User: What surface does this minibinder cover on its target, the beta-like region of a Rhodopseudomonas DNA polymerase?

Target: MHDAVADIADDVRLREAVRRLVTAAPVEEIILFGSRARGDHTEDSDFDLCVILNDDIAPGVFTPASLWEPISDLGLPIQIVPIRRSRFEAARHDRGSISHQIAHDGRVIY

Starting binder: SDEELEAELEMLRREAIEAKRKGQKMDHELVFKFFAEDLGLSSEDYEKLKPRFEEMVAEVEAEMEAEQ

In silico complex, binder last:
Amino acid sequence: MHDAVADIADDVRLREAVRRLVTAAPVEEIILFGSRARGDHTEDSDFDLCVILNDDIAPGVFTPASLWEPISDLGLPIQIVPIRRSRFEAARHDRGSISHQIAHDGRVIY
Amino acid sequence: SDEELEAELEMLRREAIEAKRKGQKMDHELVFKFFAEDLGLSSEDYEKLKPRFEEMVAEVEAEMEAEQ
């Protein structure tokens, strides 16, 4: 059996994670980044998700832990990092920032 | 202000504890970088907070390990 079955199961779970995140928070965009977006991951690699949120939220309302809770039972190793839209856009112009790296190497999934 | 920076560090401490309790795998350095970028911290403030953040993570990890 080849890895296609595992890839399909991961895709189904990842799509459900996206659906739950969009329901739980004012999400404008979700970008997969890190090894899974680059394709150099292992079977145990996290799914790193940059969750871009609407600017009208107060800081601290949506945290990695609070966004993790609604997706914690899906069985995927997902790491969530939230950032507001204007902050992502400002930081992406700094070559040393993680937002810049995501803008160049990431794959938009929502 | 120093009060705002302390509140920010306390928020990160709470986040680290919640992540450990929920069994979330978390790259603390990545989380700190995103936090700094979301708040628009200057490079100066980032460098001031980084060692305090690292100390906080170590304290949280030691405390949570002792609970097991």

Model: It covers strand residues from Q79 to R84, flanked by the target's T63 to E69 on one side and A91, I98 and S99 on the other. All structures and binding effects here are a model's predictions, not measurements.

User: The first design changes the binder's M11, against target G60, and F34, nestled among target F33, C50, V81, I83, I98 and I102. Are M11Y and F34Y likely to strengthen binding?

Model: No, they probably weaken it, and the model cannot place the binder reliably. A hydroxyl may suit that greasy pocket poorly, though M11Y could also be responsible. The starting binder remains the current lead.

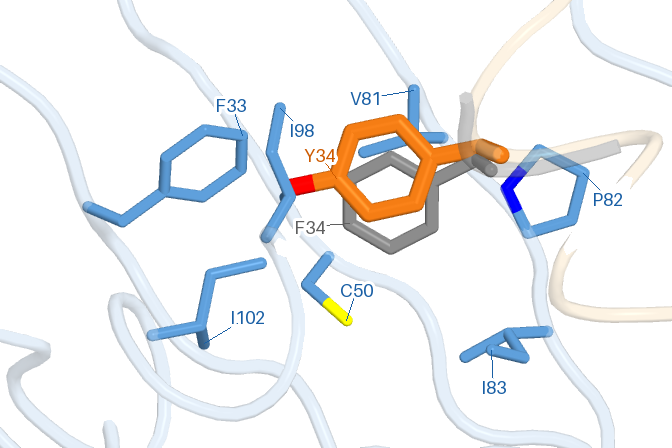
F34Y beside target F33, V81 and I83, with the old side chain gray, the new one orange and target residues blue. Dashes in these pictures mark polar contacts in a single prediction; the text goes by what most predictions agree on, which may be fewer bonds.

User: Binder L30 rests against target F33, V81 and I98. Is L30E a help, a hindrance or neither?

Model: A major hindrance, by prediction, leaving no trustworthy docking. Covering a charge with hydrophobic side chains is probably too costly.

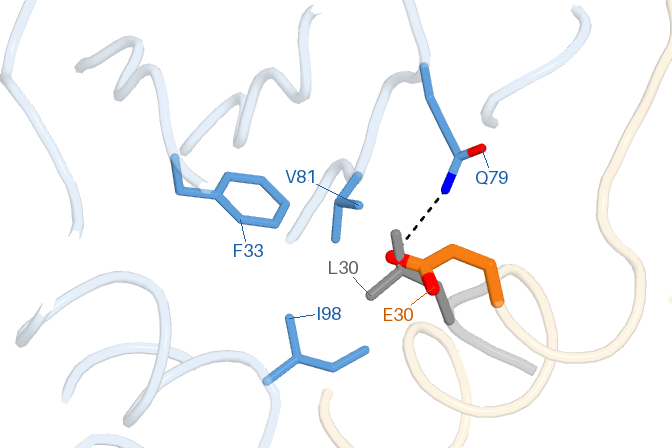
L30E with target F33, V81 and I98.

User: The binder's own K33 grazes target I98. Would K33R compromise the hold?

Model: Unlikely; the hold probably stays the same. Arginine leans on I98 and hydrogen bonds to the target's G96 backbone, perhaps too exposed a bond to matter. It is not kept.

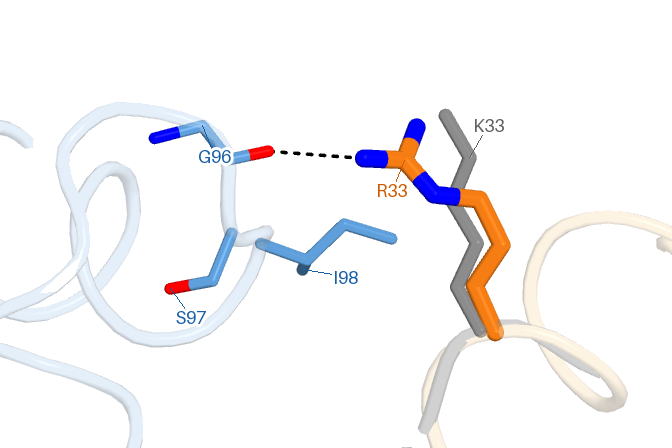
K33R near target G96 and I98.

User: Next come L30R, V31T and E37R. Besides L30's hydrophobic contacts, V31 brushes target P64 and V81, while E37 touches A91 and S97 and hydrogen bonds to S99 and the I98 and S99 backbone. Are these changes predicted to strengthen binding?

Model: No, they are expected to weaken it greatly, with no dependable placement. Position 30 again carries a charge, and arginine at 37 cannot accept those hydrogen bonds, but the blame cannot be divided.

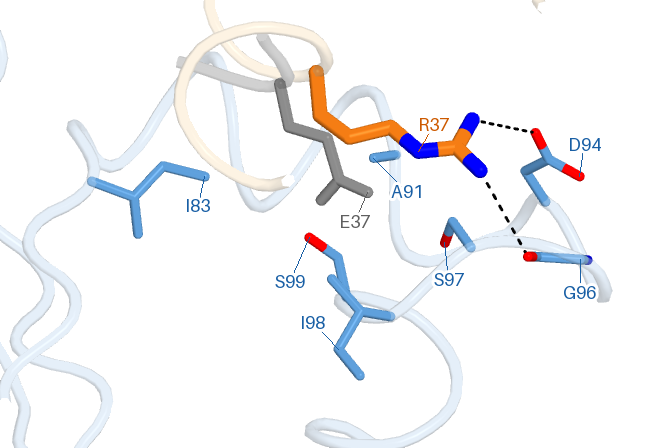
E37R with target A91, S97, I98 and S99.

User: What is your verdict on K25Q with F34N? K25 skims target D46 and Q79, and F34 fills the pocket.

Model: A predicted hindrance, and the binder's position becomes uncertain. A polar amide probably suits the pocket badly, though K25Q may contribute.

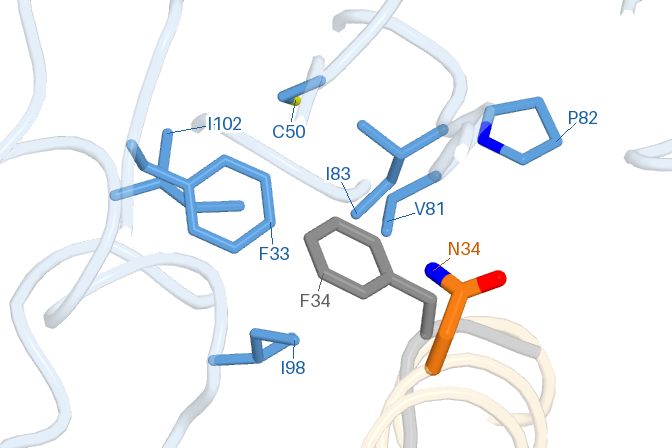
F34N among target F33, V81, I83 and I98.

User: Binder E18 only just reaches target A65. Would E18L loosen the hold?

Model: Unlikely; the predicted hold is about the same. Leucine finds no lasting contact, so little seems gained or lost, and the current lead stands.

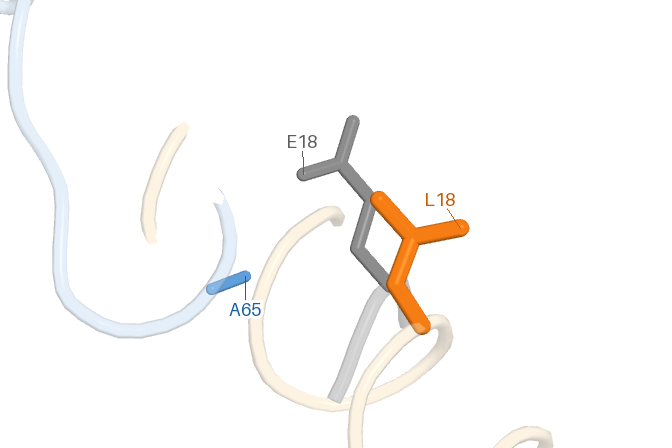
E18L near target A65.

User: Are Q24W, L30Q and E37D together likely to strengthen binding? Q24 lies against target W68, L30 on the hydrophobic patch, and E37 by I98 and S99.

Model: Yes, likely, and this becomes the current lead. W24 spreads over target P64, A65, W68 and Q79 and hydrogen bonds to the I78 backbone. Q30 still touches F33, and D37 keeps A91 and the bonds to S99. Binder K25 also gains a backbone hydrogen bond to Q79. The broad tryptophan contact is a plausible cause, but no change is isolated.

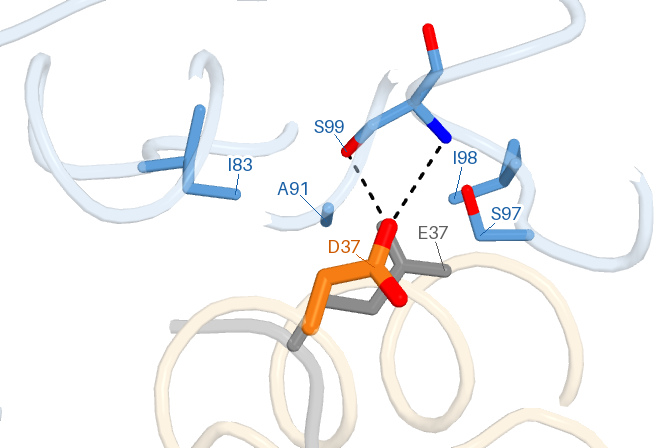
E37D with target A91, I98 and S99.

User: Binder K22 lies against target W68 and E69, forming a salt bridge with E69. Does K22L help or hinder?

Model: It is predicted to help, and is carried forward. Leucine touches both residues without the salt bridge, and binder W24 now reaches target I80. Nonpolar cover for W68 may be worth more than an exposed ion pair.

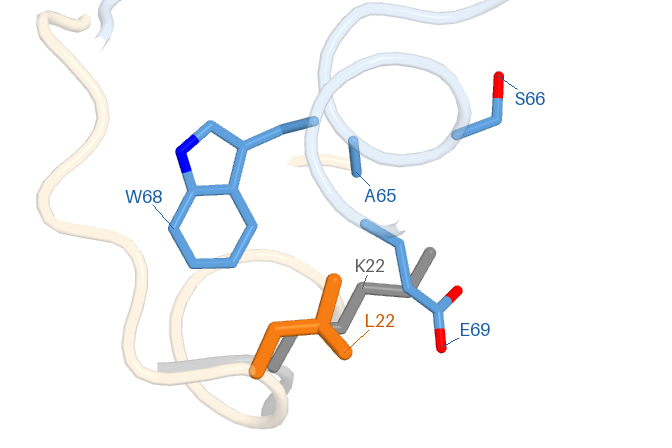
K22L beside target W68 and E69.

User: Would V31I with F34E compromise the hold? V31 now touches target P64, and F34 still occupies its pocket.

Model: Yes, probably severely; no credible binding arrangement emerges. A buried carboxylate at 34 is the likelier culprit, although isoleucine's extra bulk is not tested alone.

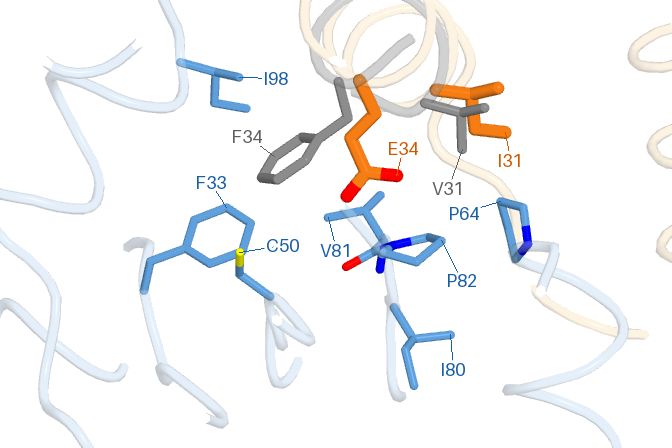
F34E and V31I laid onto the earlier design's pose, near target F33, P64 and V81.

User: Then F34K, D37S and D38N. F34 is in the pocket and D37 bonds to target S99. D38 touches I83, hydrogen bonds with R84 and R87, and forms a salt bridge with R84. Is binding likely to improve?

Model: No, it probably weakens greatly, and the model settles on no placement. The design puts a charge in the pocket and removes both carboxylates, and any of these could hurt.

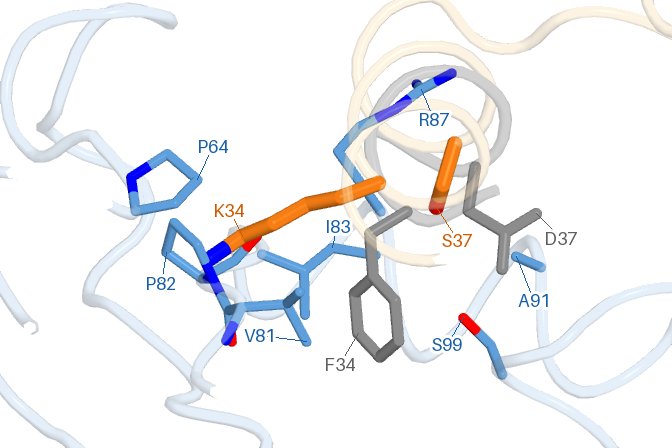
F34K and D37S laid onto the earlier design's pose, near target V81, I83 and S99.

User: What about D38Y alone, changing that partner of target R84?

Model: A large hindrance, the model predicts. Tyrosine bonds to the target's G60 backbone and the backbone link to R87 survives, but the R84 interactions vanish. Smaller contacts shift too, with binder F34 trading target F33 for P82. The aspartate's pairing with R84 looks important.

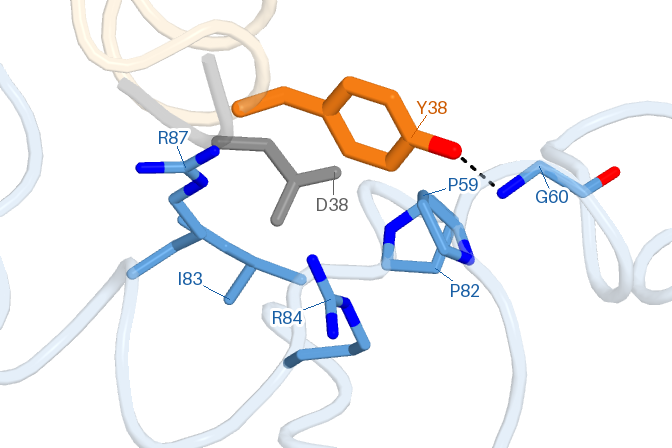
D38Y with target G60, R84 and R87.

User: Would E8K with D37N compromise the hold? E8 has no regular partner, while D37 meets target A91 and S99.

Model: Yes, likely. K8 stays out of contact, while N37 loses the S99 bonds and merely brushes I83 and R87. Binder F35 gains target P64, but W24 loses I80. This suggests that S99 prefers a carboxylate, though E8K could act indirectly.

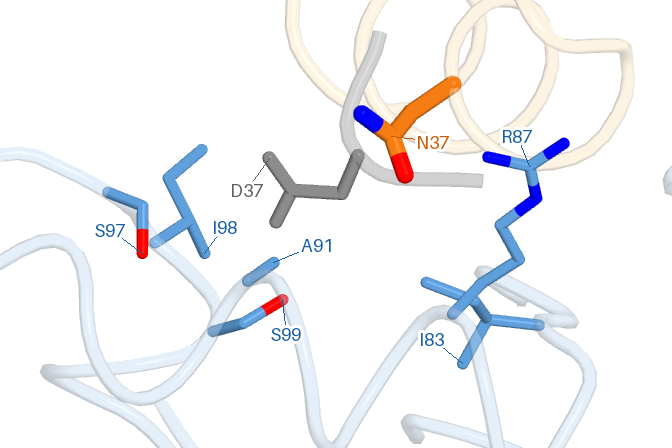
D37N near target I83, R87 and S99.

User: Binder E15 touches target T63 and P64 and hydrogen bonds to T63 and the A65 backbone. Is E15D likely to strengthen binding?

Model: Yes, likely, making it the current lead. Aspartate keeps both bonds and lies against T63 and A65, while binder M11 regains target G60. The shorter side chain may cap the start of the target helix with less flexibility to lose.

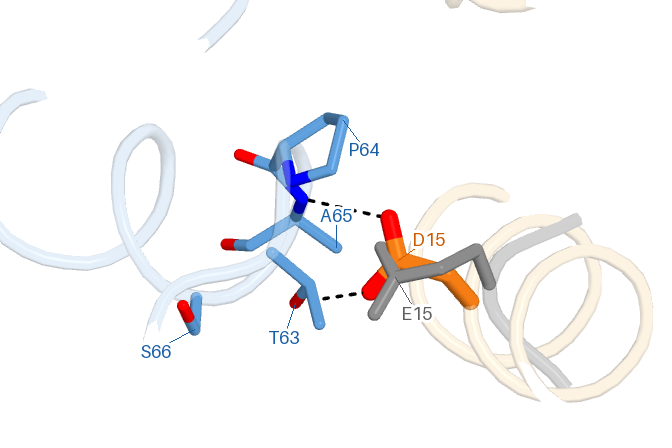
E15D with target T63, P64 and A65.

User: How do you judge E18L, M26P and K33R? E18 now touches target A65, near the like-charged E69. M26 grazes P64 and Q79, and K33 contacts I98.

Model: Neither help nor hindrance, by prediction, so none is kept. L18 meets A65 and S66, P26 skims Q79, and R33 stays on I98. Removing the like charge brings no evident benefit, and the contacts don't say why.

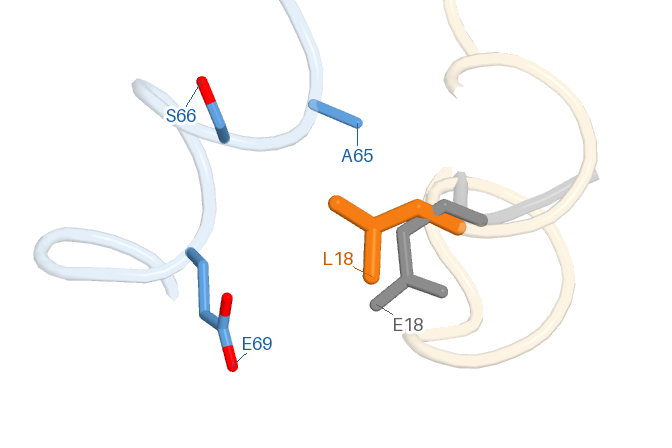
E18L with target A65, S66 and E69.

User: Would K33R with P51A weaken the hold? K33 touches target I98, and P51, in the binder's third helix, has no consistent contact.

Model: Unlikely; it probably stays the same. Arginine keeps I98 and alanine remains out of contact, so the interface seems little altered. The current lead stays.

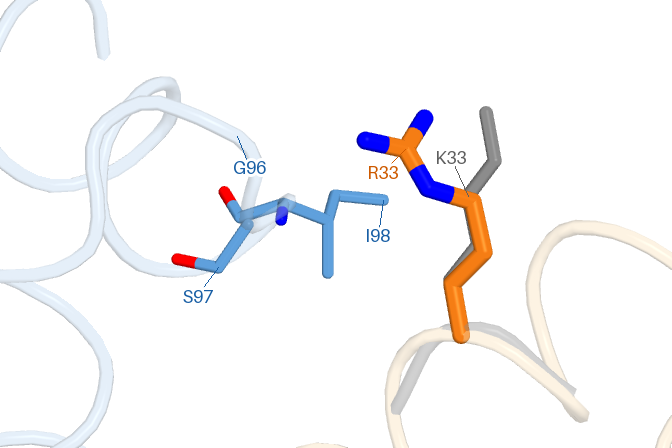
K33R beside target S97 and I98.

User: Binder W24 covers target P64, A65, W68, Q79 and I80 and bonds to the I78 backbone. Is W24Y predicted to strengthen binding?

Model: No, it is probably neutral. Tyrosine covers much the same surface, hydrogen bonding instead to Q79 and the I80 backbone. Either aromatic ring with a polar group seems to serve, and tryptophan is retained.

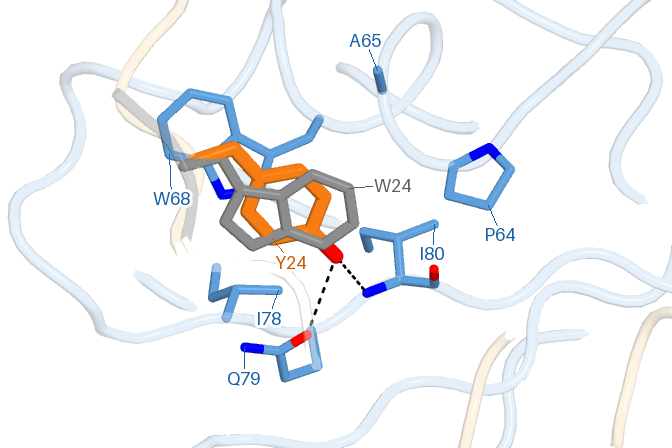
W24Y with target W68, I78, Q79 and I80.

User: What is your verdict on F34A with L39Q? F34 sits deep in the pocket, and L39 now just brushes target R87.

Model: A predicted help, and the new current lead. A34 touches only V81 and I83, and Q39 makes a backbone hydrogen bond to R87. Binder Q30 gains target I98 and D38 nestles against R84, though M11 loses G60. A small nonpolar residue may let the helix seat better while burying no polar group, but the credit could belong to either change.

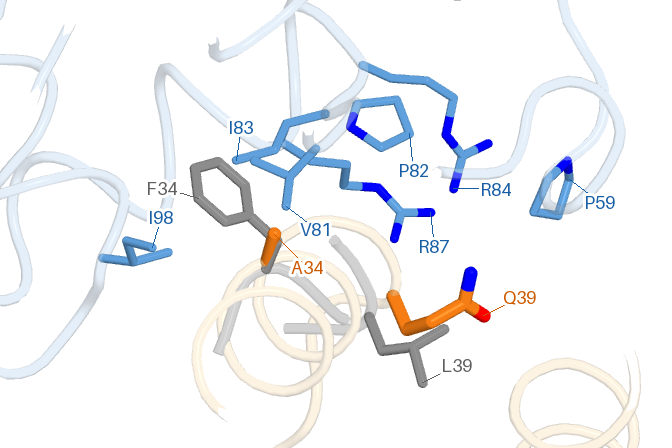
F34A and L39Q with target V81, I83, R84 and R87.

User: Would A19V, D27N and Q39Y compromise the hold? A19 grazes target A65, D27 touches Q79 with a backbone hydrogen bond, and Q39 bonds to R87.

Model: Yes, likely. V19 meets A65, N27 keeps Q79, and Y39 trades R87 for P59 and the G60 backbone. Binder R21 gains a salt bridge with target E69, while E18 loses A65. Losing the R87 bond may matter, but the contacts give no clear explanation.

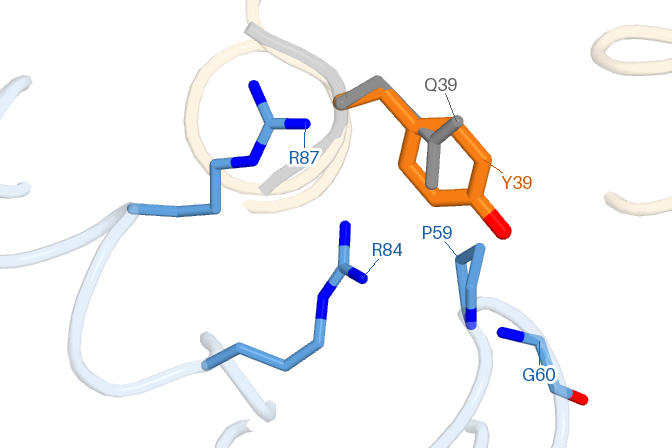
Q39Y with target P59, G60 and R87.

User: Are D15I, M26L and D37F likely to strengthen binding? D15 bonds to target T63 and A65, M26 skims P64 and Q79, and D37 bonds to S99.

Model: No, they probably weaken it sharply, leaving the docking unresolved. Hydrophobic side chains cannot replace the aspartates' hydrogen bonds, a plausible cause, though the individual effects are unknown.

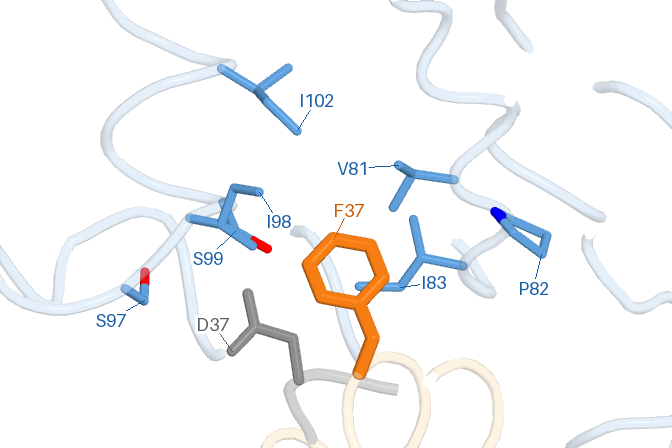
D37F near target I83, I98 and S99.

User: Which design is best overall?

Model: The one carrying E15D, K22L, Q24W, L30Q, F34A, E37D and L39Q. It is predicted to bind far better than the start, with a confidently modelled interface.

Its sequence: SDEELEAELEMLRRDAIEAKRLGWKMDHEQVFKAFADDQGLSSEDYEKLKPRFEEMVAEVEAEMEAEQ

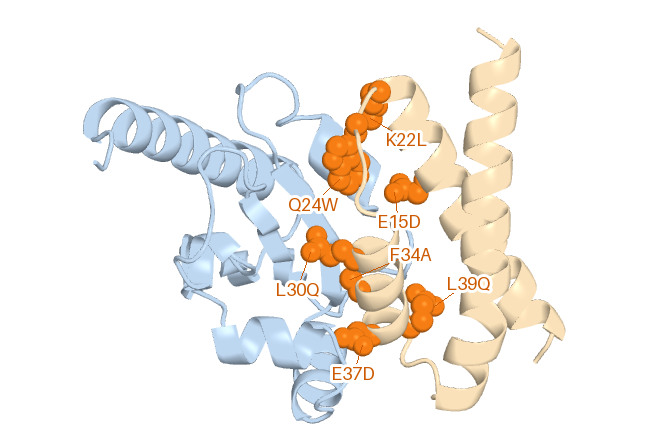
The whole final complex, with the target pale blue, the binder pale orange and side chains that differ from the start as orange spheres.

User: So what does this target want from a binder?

Model: The predictions favor aspartates at binder 15, facing target T63 and A65; at 37, facing S99; and at 38, pairing with R84. They favor leucine at 22 against W68, and tryptophan or tyrosine at 24 between W68 and Q79. Backbone bonds from binder 25 and 27 to Q79, and from 39 to R87, round out the interface.

Over the target's hydrophobic patch, they favor an uncharged residue at 30 and a nonpolar one at 34, where alanine suffices, at least alongside Q39. Binder positions 18 and 33 seem tolerant of the changes tried. The predictions argue against charge at 30, polar or charged groups at 34, and giving up the carboxylates at 15, 37 and 38, though much of that evidence comes from combined changes.